# Reading nanobody mutations against ribonuclease VapC

The target is the bacterial ribonuclease VapC.

Target sequence: MNIILLDTNIVSFLYKGDSRAKQYASYLQGQRLAISFMTVAELYQWAAVRRWGAGRKKQLEESLKANYIILAFNIELCQIWREIRAVRRARGKPISPQDAWIAATALQYKLPLVTHNPADFEDIQNLEVITAVS

Starting nanobody, numbered sequentially along the chain: QLQLVESGGGLVQAGGSMRLSCAASGSISPYVMGWHRQAPGKQRELVAAIGGFGINYDDSVKGRFTISRDNTKNTVYLQMNSLKVEDTAVYYCARSKVFFLDPDYWGQGTQVTVSS

Backbone model:
């Protein structure tokens, strides 16, 4: 049983029961699931945009705490994050701050990253990307 | 240790309705709950799943079956309308952490038989 890091879009598919989650069955089954602190923040942003009440937000919190290893930031992560963004900017392919946090988390903990948007994570040295997108 | 106990199965004529219930011995709120079925000689298949925000139905039951949950009673329901002979199966309640095709707890099952 290995640990895999999920991008925010994968967690969203799972939480919504989106049929696209089925494409990831062989990658997810039998694995321990991790998410970045940034994914937690993005899910709360999603809940705020949809104007969820306290009950729905509490249920989201309960689900995240019960089902995921949540990986916090640290000083080393900040340095990895800056390097990713600097390299991508130098190549004319800037990465969003949010995606850079997720990528940095995968690199720091040496975890494969499962994502539905593999293009967002191109050209990041030593990052293993798992996707059902061709 | 979570226990899932299904009830409400039985014999029904085609075109009829039936409601299944699944009582859980513990909290279901953080989890994805689902109904699966296994027809004679076939593999167990997902019928419906209900997570924190959304619901997934197998195409063969969409529009006829409705899954719902009551987190305060730790109970999951499956309302089955317009039943067909091919809906005949043992129906299992399941809990999954996050992925509706990856259950970690199963009920004992309840038989649903649809006669023509």
């Amino acid at each position: 049983m290995n640990i895999i890091l999920l991008d925010t879009n994968i967690v969203s598919f799972l939480y919504k029961g989106d049929s696209r989650a089925k494409q990831y069955a062989s990658y997810l089954q039998g694995q321990r699931l991790a998410i970045s602190f940034m994914t937690v923040a993005e899910l709360y942003q999603w809940a705020a945009v949809r104007r969820w009440g306290a009950g729905r937000k509490k249920q989201l919190e309960e689900s995240l705490k019960a089902n995921y290893i949540i990986l916090a930031f640290n000083i080393e992560l900040c340095q990895i994050w800056r390097e990713i963004r600097a390299v991508r900017r130098a190549r004319g392919k800037p990465i969003s701050p949010q995606d850079a946090w997720i990528a940095a988390t995968a690199l720091q903990y040496k975890l494969p990253l499962v994502t539905h948007n593999p293009a967002d994570f191109e050209d990041i040295q030593n990052l293993e990307v798992i996707t059902a997108v061709s | 240790q979570l226990q899932l106990v299904e009830s409400g199965g039985g014999l029904v004529q085609a075109g009829g309705s039936m409601r299944l219930s699944c009582a859980a011995s513990g909290s279901i709120s953080p989890y994805v709950m689902g109904w699966h079925r296994q027809a004679p000689g076939k593999q167990r298949e997902l019928v419906a799943a209900i997570g924190g925000f959304g619901i997934n139905y197998d195409d063969s039951v969409k529009g006829r079956f409705t899954i719902s949950r009551d987190n305060t009673k730790n109970t999951v329901y499956l309302q089955m309308n317009s039943l067909k002979v091919e809906d005949t199966a043992v129906y299992y309640c399941a809990r999954s952490k996050v992925f509706f095709l990856d259950p970690d707890y199963w009920g004992q099952g309840t038989q649903v038989t649809v006669s023509s």

All structures and binding effects described here are computed, and none has been measured.

## The CDR1 and CDR2 contacts, with CDR3 position 99

The binder's Y31 rests against target N67, while its F99 sits among target L14, A21, K22 and A25. What does Y31R+F99I do to the starting design?

Predicted binding is much weaker, and the model cannot place the mutant reliably. Two aromatic rings go at once and a positive charge arrives, so neither mutation can be blamed alone. The starting design remains the current lead.

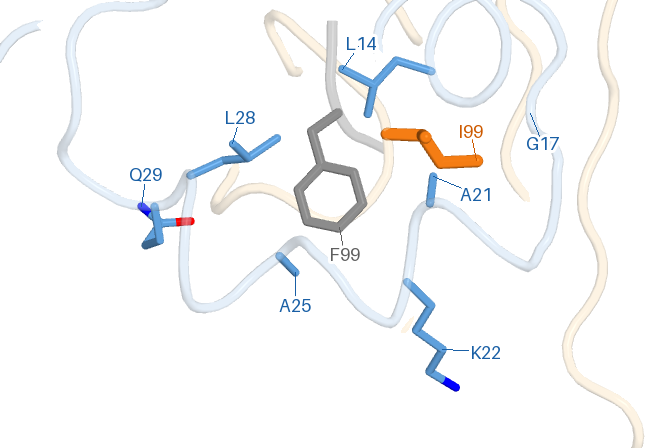
F99I is shown with the old side chain in gray, the new one in orange, and target residues including L14, A21, K22 and A25 in blue. Only one of the repeated predictions is pictured each time, with dashes for its possible hydrogen bonds; only those that persist from model to model count as bonds in the text.

G52 in the binder's CDR2 only grazes target Y15 and Q59. How does G52Y fare?

It ranks far lower, with no dependable bound structure. Tyrosine may be too large for the space, or the loop may need a backbone shape that glycine adopts most easily.

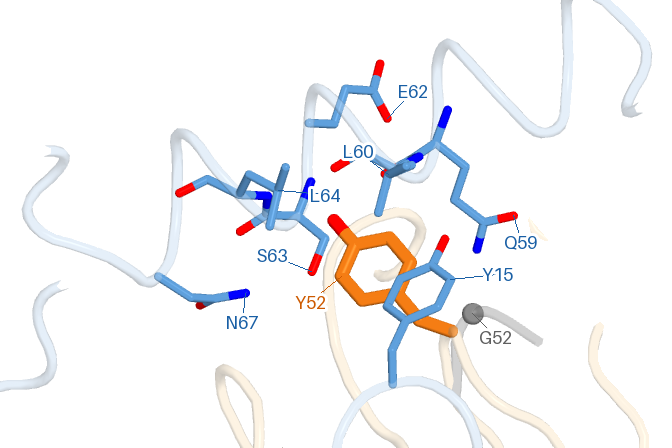
G52Y is overlaid on the earlier design's pose, near target Y15, Q59, E62 and S63.

The binder's P30, in CDR1, lies against target E62 and A66, and its backbone hydrogen bonds to S63 and N67. What follows from P30G?

By the model, this mutant is much less likely to bind, and its position on the target is uncertain. Proline supplies both a small nonpolar surface and a restrained backbone. Glycine supplies neither, which probably loosens CDR1's fit against the target helix.

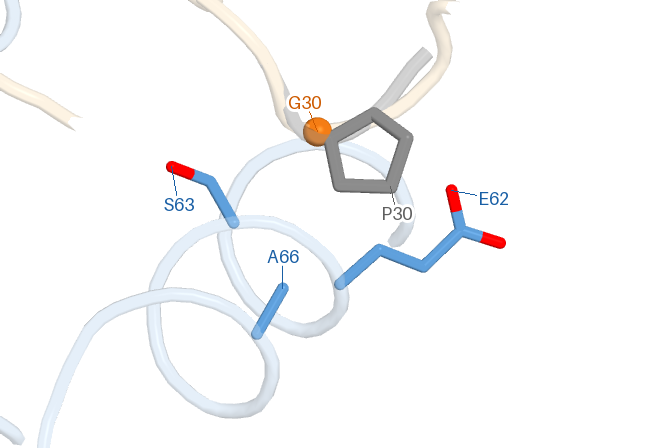
P30G is shown beside target E62, S63 and A66.

What happens with Y31I, which replaces the binder's ring next to target N67 with a branched hydrocarbon?

The ranking hardly moves, and the current lead stays. I31 has no consistent partner, and CDR1 loses hydrogen bonds to target Q59, E62 and S63. Meanwhile, the binder's F99 gains a backbone hydrogen bond with target L14 and contacts with Y15 and K16. These shifts may offset one another, and the tyrosine appears dispensable.

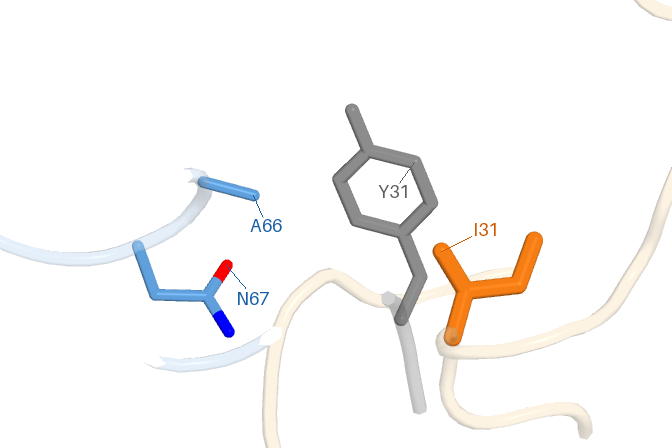
Y31I is shown next to target A66 and N67.

## CDR3 and the surface around target L14

The binder's F99 touches target L14, A21, K22 and A25. How does F99P compare with the current lead?

Predicted binding is about the same, and the mutation is not kept. P99 reaches only target L14, but the binder's F100 now meets target D18, and its L101 meets target L28 and Q29. Elsewhere, binder P30 loses its bond to target S63, and binder F53 leaves target W46 and R50. CDR3 seems able to settle differently here, with neighbors making up for the missing aromatic ring.

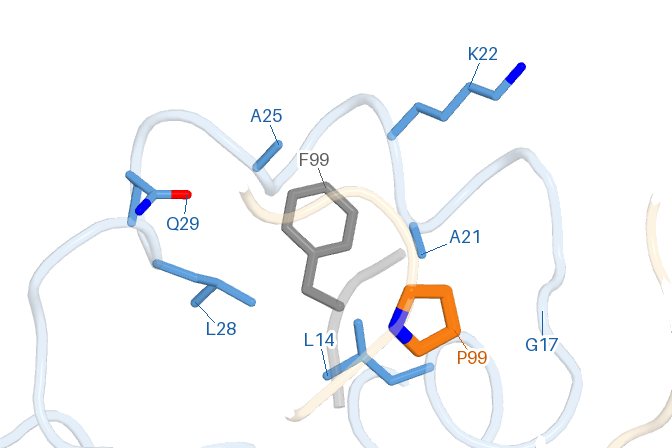
F99P is shown among target L14, A21, K22, A25, L28 and Q29.

F99K puts a flexible, charged chain into that same patch of target L14, A21, K22 and A25. What is the effect?

The modelled interaction gets much weaker, and no trustworthy arrangement emerges. Since proline is tolerated in this design, losing the aromatic ring is an unlikely explanation. More plausibly, lysine's charge is costly beside nonpolar side chains and the target's positive K22.

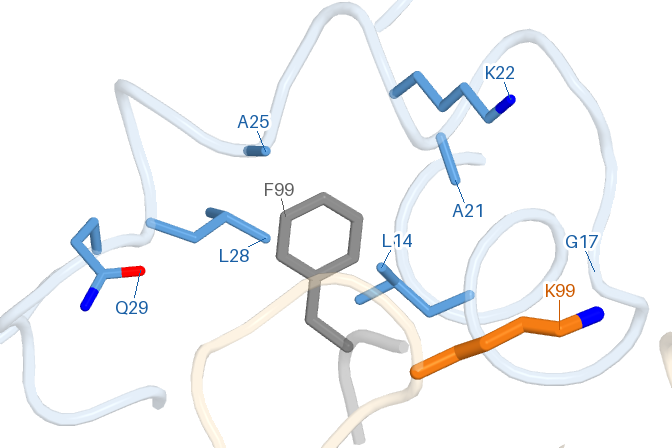
F99K is shown with target L14, A21, K22 and A25.

The binder's V98 nestles against target L14, N67 and Y68. Where does V98G rank?

It ranks far below the current lead, and the model finds no convincing way to seat it. Removing the side chain probably leaves a hydrophobic patch uncovered while also making CDR3 more flexible.

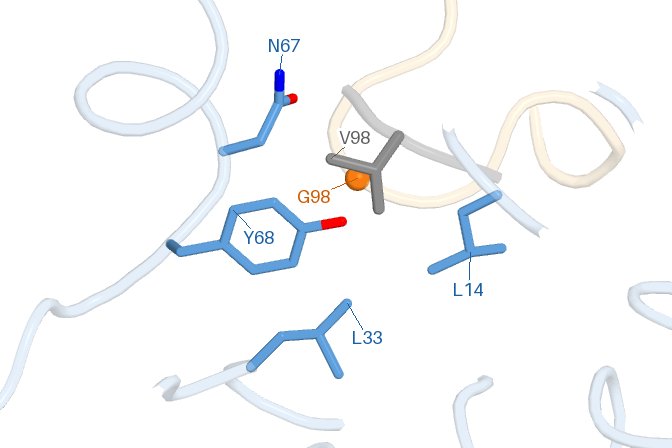
V98G is shown near target L14, L33, N67 and Y68.

F100 of the binder lies against target G17 and K22. What does F100E do?

The mutant is expected to be a much weaker binder, and its bound structure is unresolved. Glutamate could in principle pair with the target's lysine, but it offers little nonpolar surface and is costly to remove from water. A broad ring seems to suit this site better.

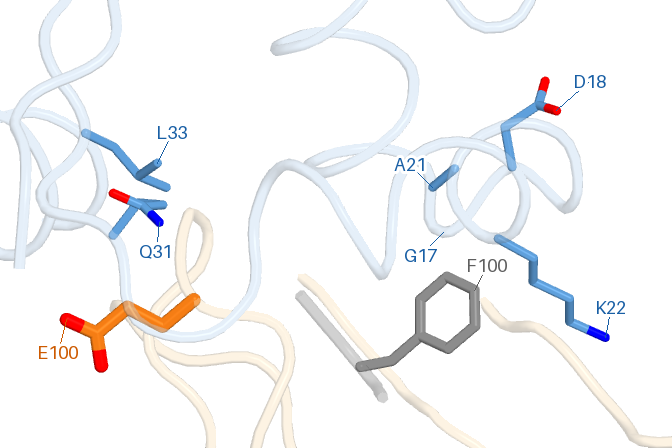
F100E is overlaid on the earlier design's pose, near target G17, D18, A21 and K22.

Back at the binder's V98, which contacts target L14, N67 and Y68, what comes of V98F?

Predicted binding is much stronger, and this mutant becomes the current lead. F98 keeps valine's partners and also reaches target L33, suggesting that the ring fills a hydrophobic recess more completely.

The surroundings adjust as well. Binder F99 trades target L14 for K16 and G17, and binder F100 picks up target S19. Hydrogen bonds from binder N56 to target G17 and from binder K97 to target N67 disappear, a cost that the added packing apparently outweighs.

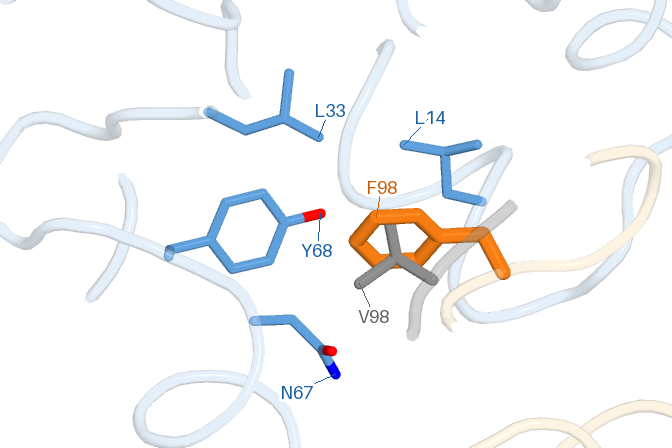
V98F is shown among target L14, L33, N67 and Y68.

## The target's K16 loop and Q59 helix

G54 in the binder's CDR2 makes only glancing contact with target Y15 and K16. With F98 in place, how does G54A fare?

The modelled interaction is essentially unchanged, so glycine stays. A54 just brushes target K16. There seems to be room for a methyl group, though little for it to grip.

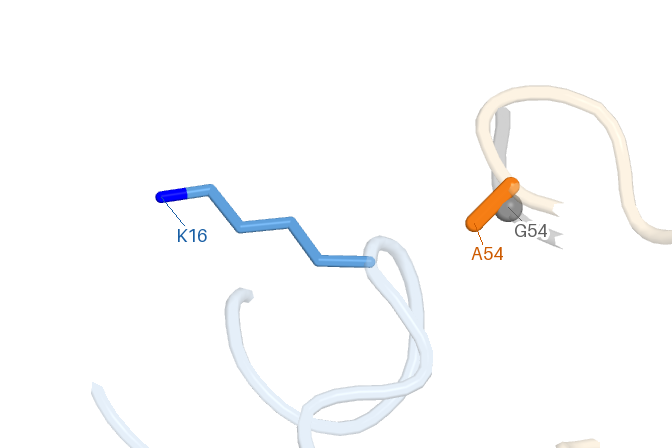
G54A is shown beside target K16.

The binder's S29 hydrogen bonds to target E62 and, through its backbone, to Q59. What does S29Q change?

This mutant ranks lower and is set aside. Glutamine still bonds to target E62, but it lies against Q59 without the backbone bond, and binder P30 loses contact with target E62. The shorter serine probably lets CDR1 sit closer to the helix.

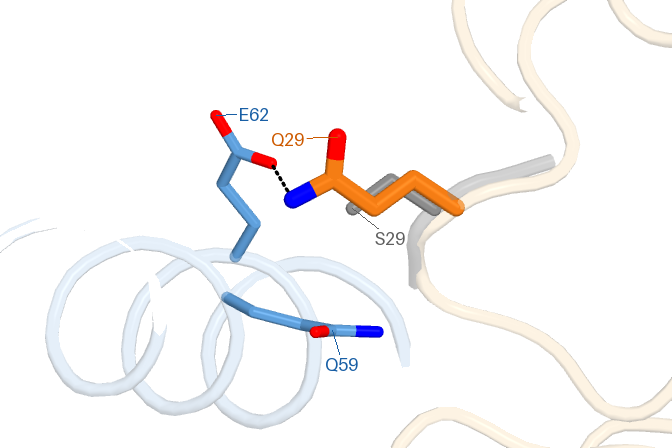
S29Q is shown with target Q59 and E62.

In the current lead, the binder's F100 covers target G17, S19, A21 and K22. What is the result of adding a hydroxyl through F100Y?

The mutant is more likely to bind, by the model, and takes over as the current lead. Y100 retains those contacts, adds target D18 and hydrogen bonds to the backbone of G17. Tyrosine likely suits this loop because it preserves the ring's packing while offering a polar partner to exposed backbone.

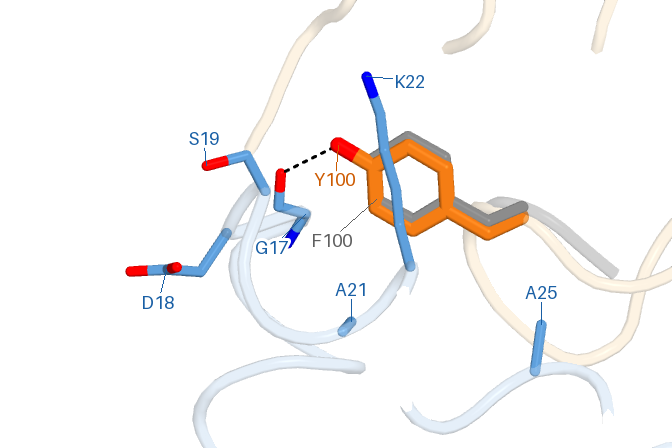
F100Y is shown against target G17, D18, S19, A21 and K22.

## CDR2 near target Y15, and CDR3 from target L14 to Q29

The binder's F53 touches target Y15, K16, W46 and W52, and its F98 touches target L14, L33, N67 and Y68. How does F53D+F98V compare?

The modelled interaction gets stronger, and both mutations join Y100 in the current lead. D53 lies against target Y15 and W52 and forms a salt bridge with R56, while V98 contacts only target L14. Hydrogen bonds return between binder P30 and target S63, binder N56 and target G17, and binder K97 and target N67.

Neither mutation is tested alone in this background, so the gain belongs to the pair. Since phenylalanine at 98 was favored earlier, its value may depend on how the other loops sit. Together, the smaller residues may allow a fit with better hydrogen bonding.

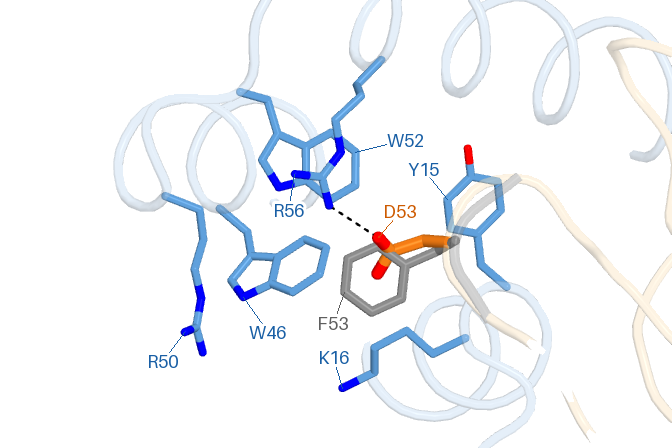
F53D is shown near target Y15, K16, W46, W52 and R56.

The binder's D53 now pairs with target R56 and rests on Y15 and W52. What does the uncharged replacement D53Q do?

Predicted binding holds steady, and aspartate is retained. Q53 gives up the salt bridge, keeps target Y15 and W52, and adds K16. Either the bridge contributes little or the new contact compensates for it.

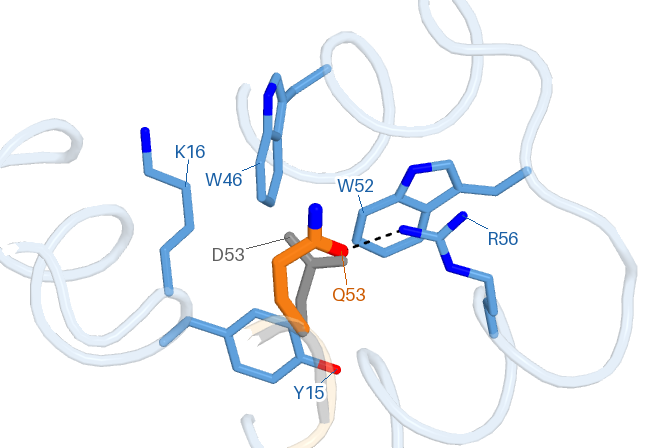
D53Q is shown with target Y15, K16, W52 and R56.

D102 in the binder's CDR3 touches target Q29 and hydrogen bonds to it through the binder's backbone. Where does D102E rank?

It ranks about level with the current lead and is not carried forward. E102 makes the same contacts, as is reasonable when the charge is conserved and the hydrogen bond comes from the main chain.

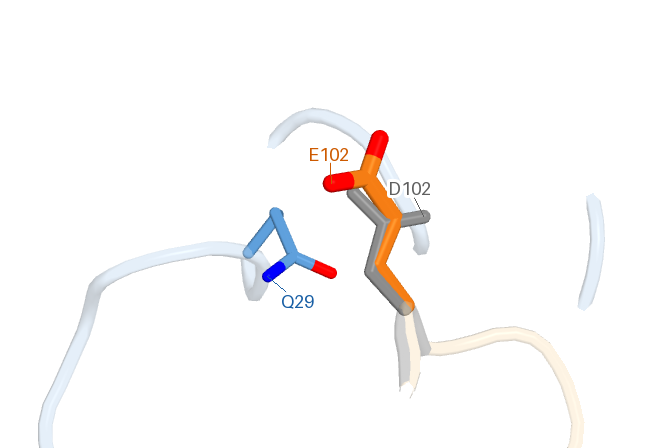
D102E is shown next to target Q29.

D53R reverses the charge of the binder residue that contacts target Y15, W52 and R56. What happens?

By the model, the mutant is about as likely to bind, so D53 stays. R53 lies along target Y15, K16 and W52, with its positive charge close to R56. Packing by its long chain may balance the repulsion. With acidic, neutral and basic residues ranking alike, charge does not appear decisive here.

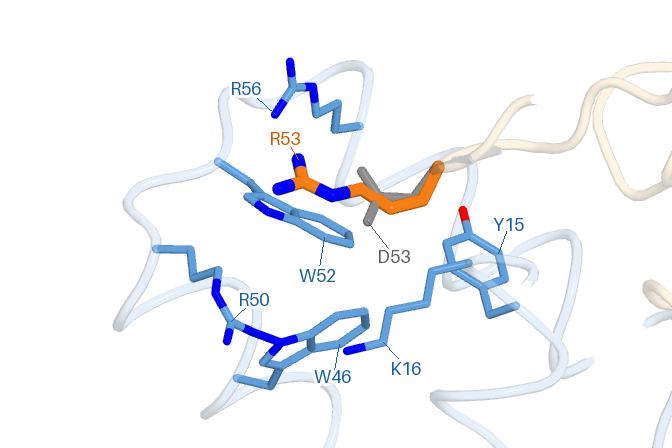
D53R is shown among target Y15, K16, W52 and R56.

The binder's F99 now contacts target L14, Y15, K16 and G17, and shares a backbone-to-backbone hydrogen bond with L14. What does F99P do in this setting?

Predicted binding is far weaker, and phenylalanine stays. P99 touches only target L14, without the hydrogen bond. Binder P30, D53 and Y100 also lose interactions with target S63, W52 and G17, respectively. A new backbone bond from binder D53 to target Y15, and new contacts with target L33 and Q29, do not appear to compensate.

Proline has no backbone NH to donate. That probably matters little in the starting design, which lacks the bond to target L14, but much more in a design that uses it.

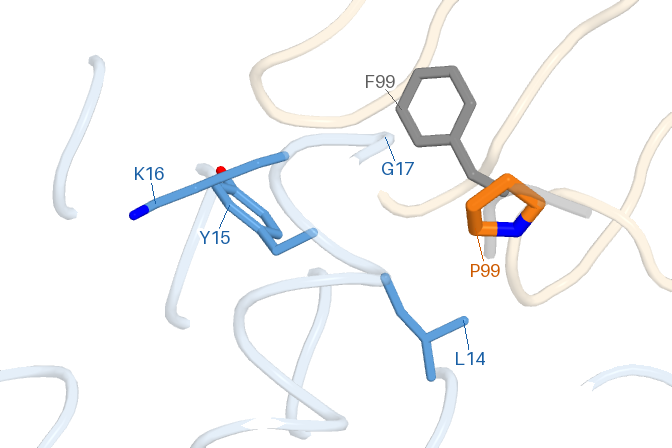
F99P is shown beside target L14, Y15, K16 and G17.

The binder's G52 still only skims target Y15 and Q59. How does G52E fare?

It is expected to be a much weaker binder and is not kept. E52 presses against both target residues, while binder S29 loses its hydrogen bonds to target Q59 and E62, and binder P30 loses its bond to target S63. Taken with G52Y, this suggests that a bulky side chain here disturbs the seating of neighboring CDR1.

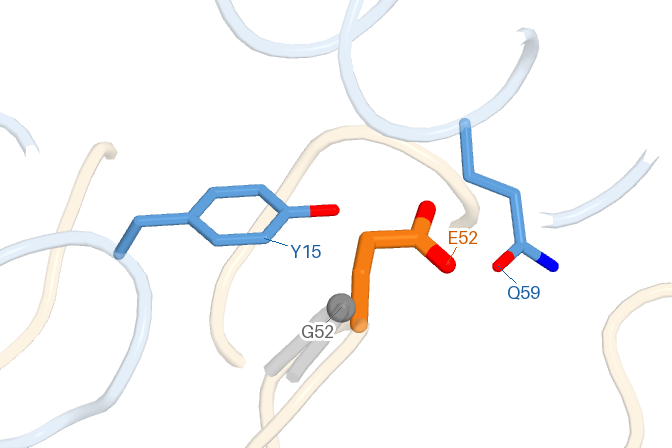
G52E is shown with target Y15 and Q59.

## The whole interface

The best design overall is the starting nanobody with F53D+F100Y, position 98 having returned to valine. Its predicted binding is far stronger than at the start, and its interface is modelled with confidence.

Final sequence: QLQLVESGGGLVQAGGSMRLSCAASGSISPYVMGWHRQAPGKQRELVAAIGGDGINYDDSVKGRFTISRDNTKNTVYLQMNSLKVEDTAVYYCARSKVFYLDPDYWGQGTQVTVSS

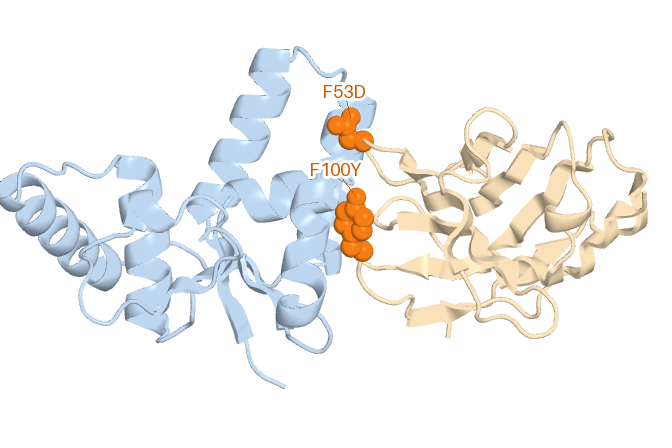
The final complex is shown with the target in pale blue, the binder in pale orange, and the binder's changed side chains, D53 and Y100, as orange spheres.

The predictions favor a CDR3 that covers the target from L14 to K22 with nonpolar and aromatic side chains. Binder position 98 calls for a hydrophobic residue: phenylalanine ranks far above valine alongside F53, valine serves in the best design, and F98 with D53 is untested. Phenylalanine suits position 99, where its backbone can bond to target L14, and tyrosine suits position 100, where it combines packing with hydrogen bonds to the backbone of target G17 and D18.

In CDR1, the model favors a short S29 and a rigid P30 against the target helix from Q59 to N67, while position 31 accepts isoleucine as well as tyrosine. In CDR2, it favors glycine at 52 and accepts aspartate, glutamine or arginine at 53, each lying against target Y15 and W52. Conservative changes at binder positions 54 and 102 make little difference.

For predicted binding, the things to avoid in the binder are bulk at 52, glycine at 30 or 98, glutamine at 29, lysine at 99 and glutamate at 100. Proline at 99 is also disfavored once that backbone bonds to the target.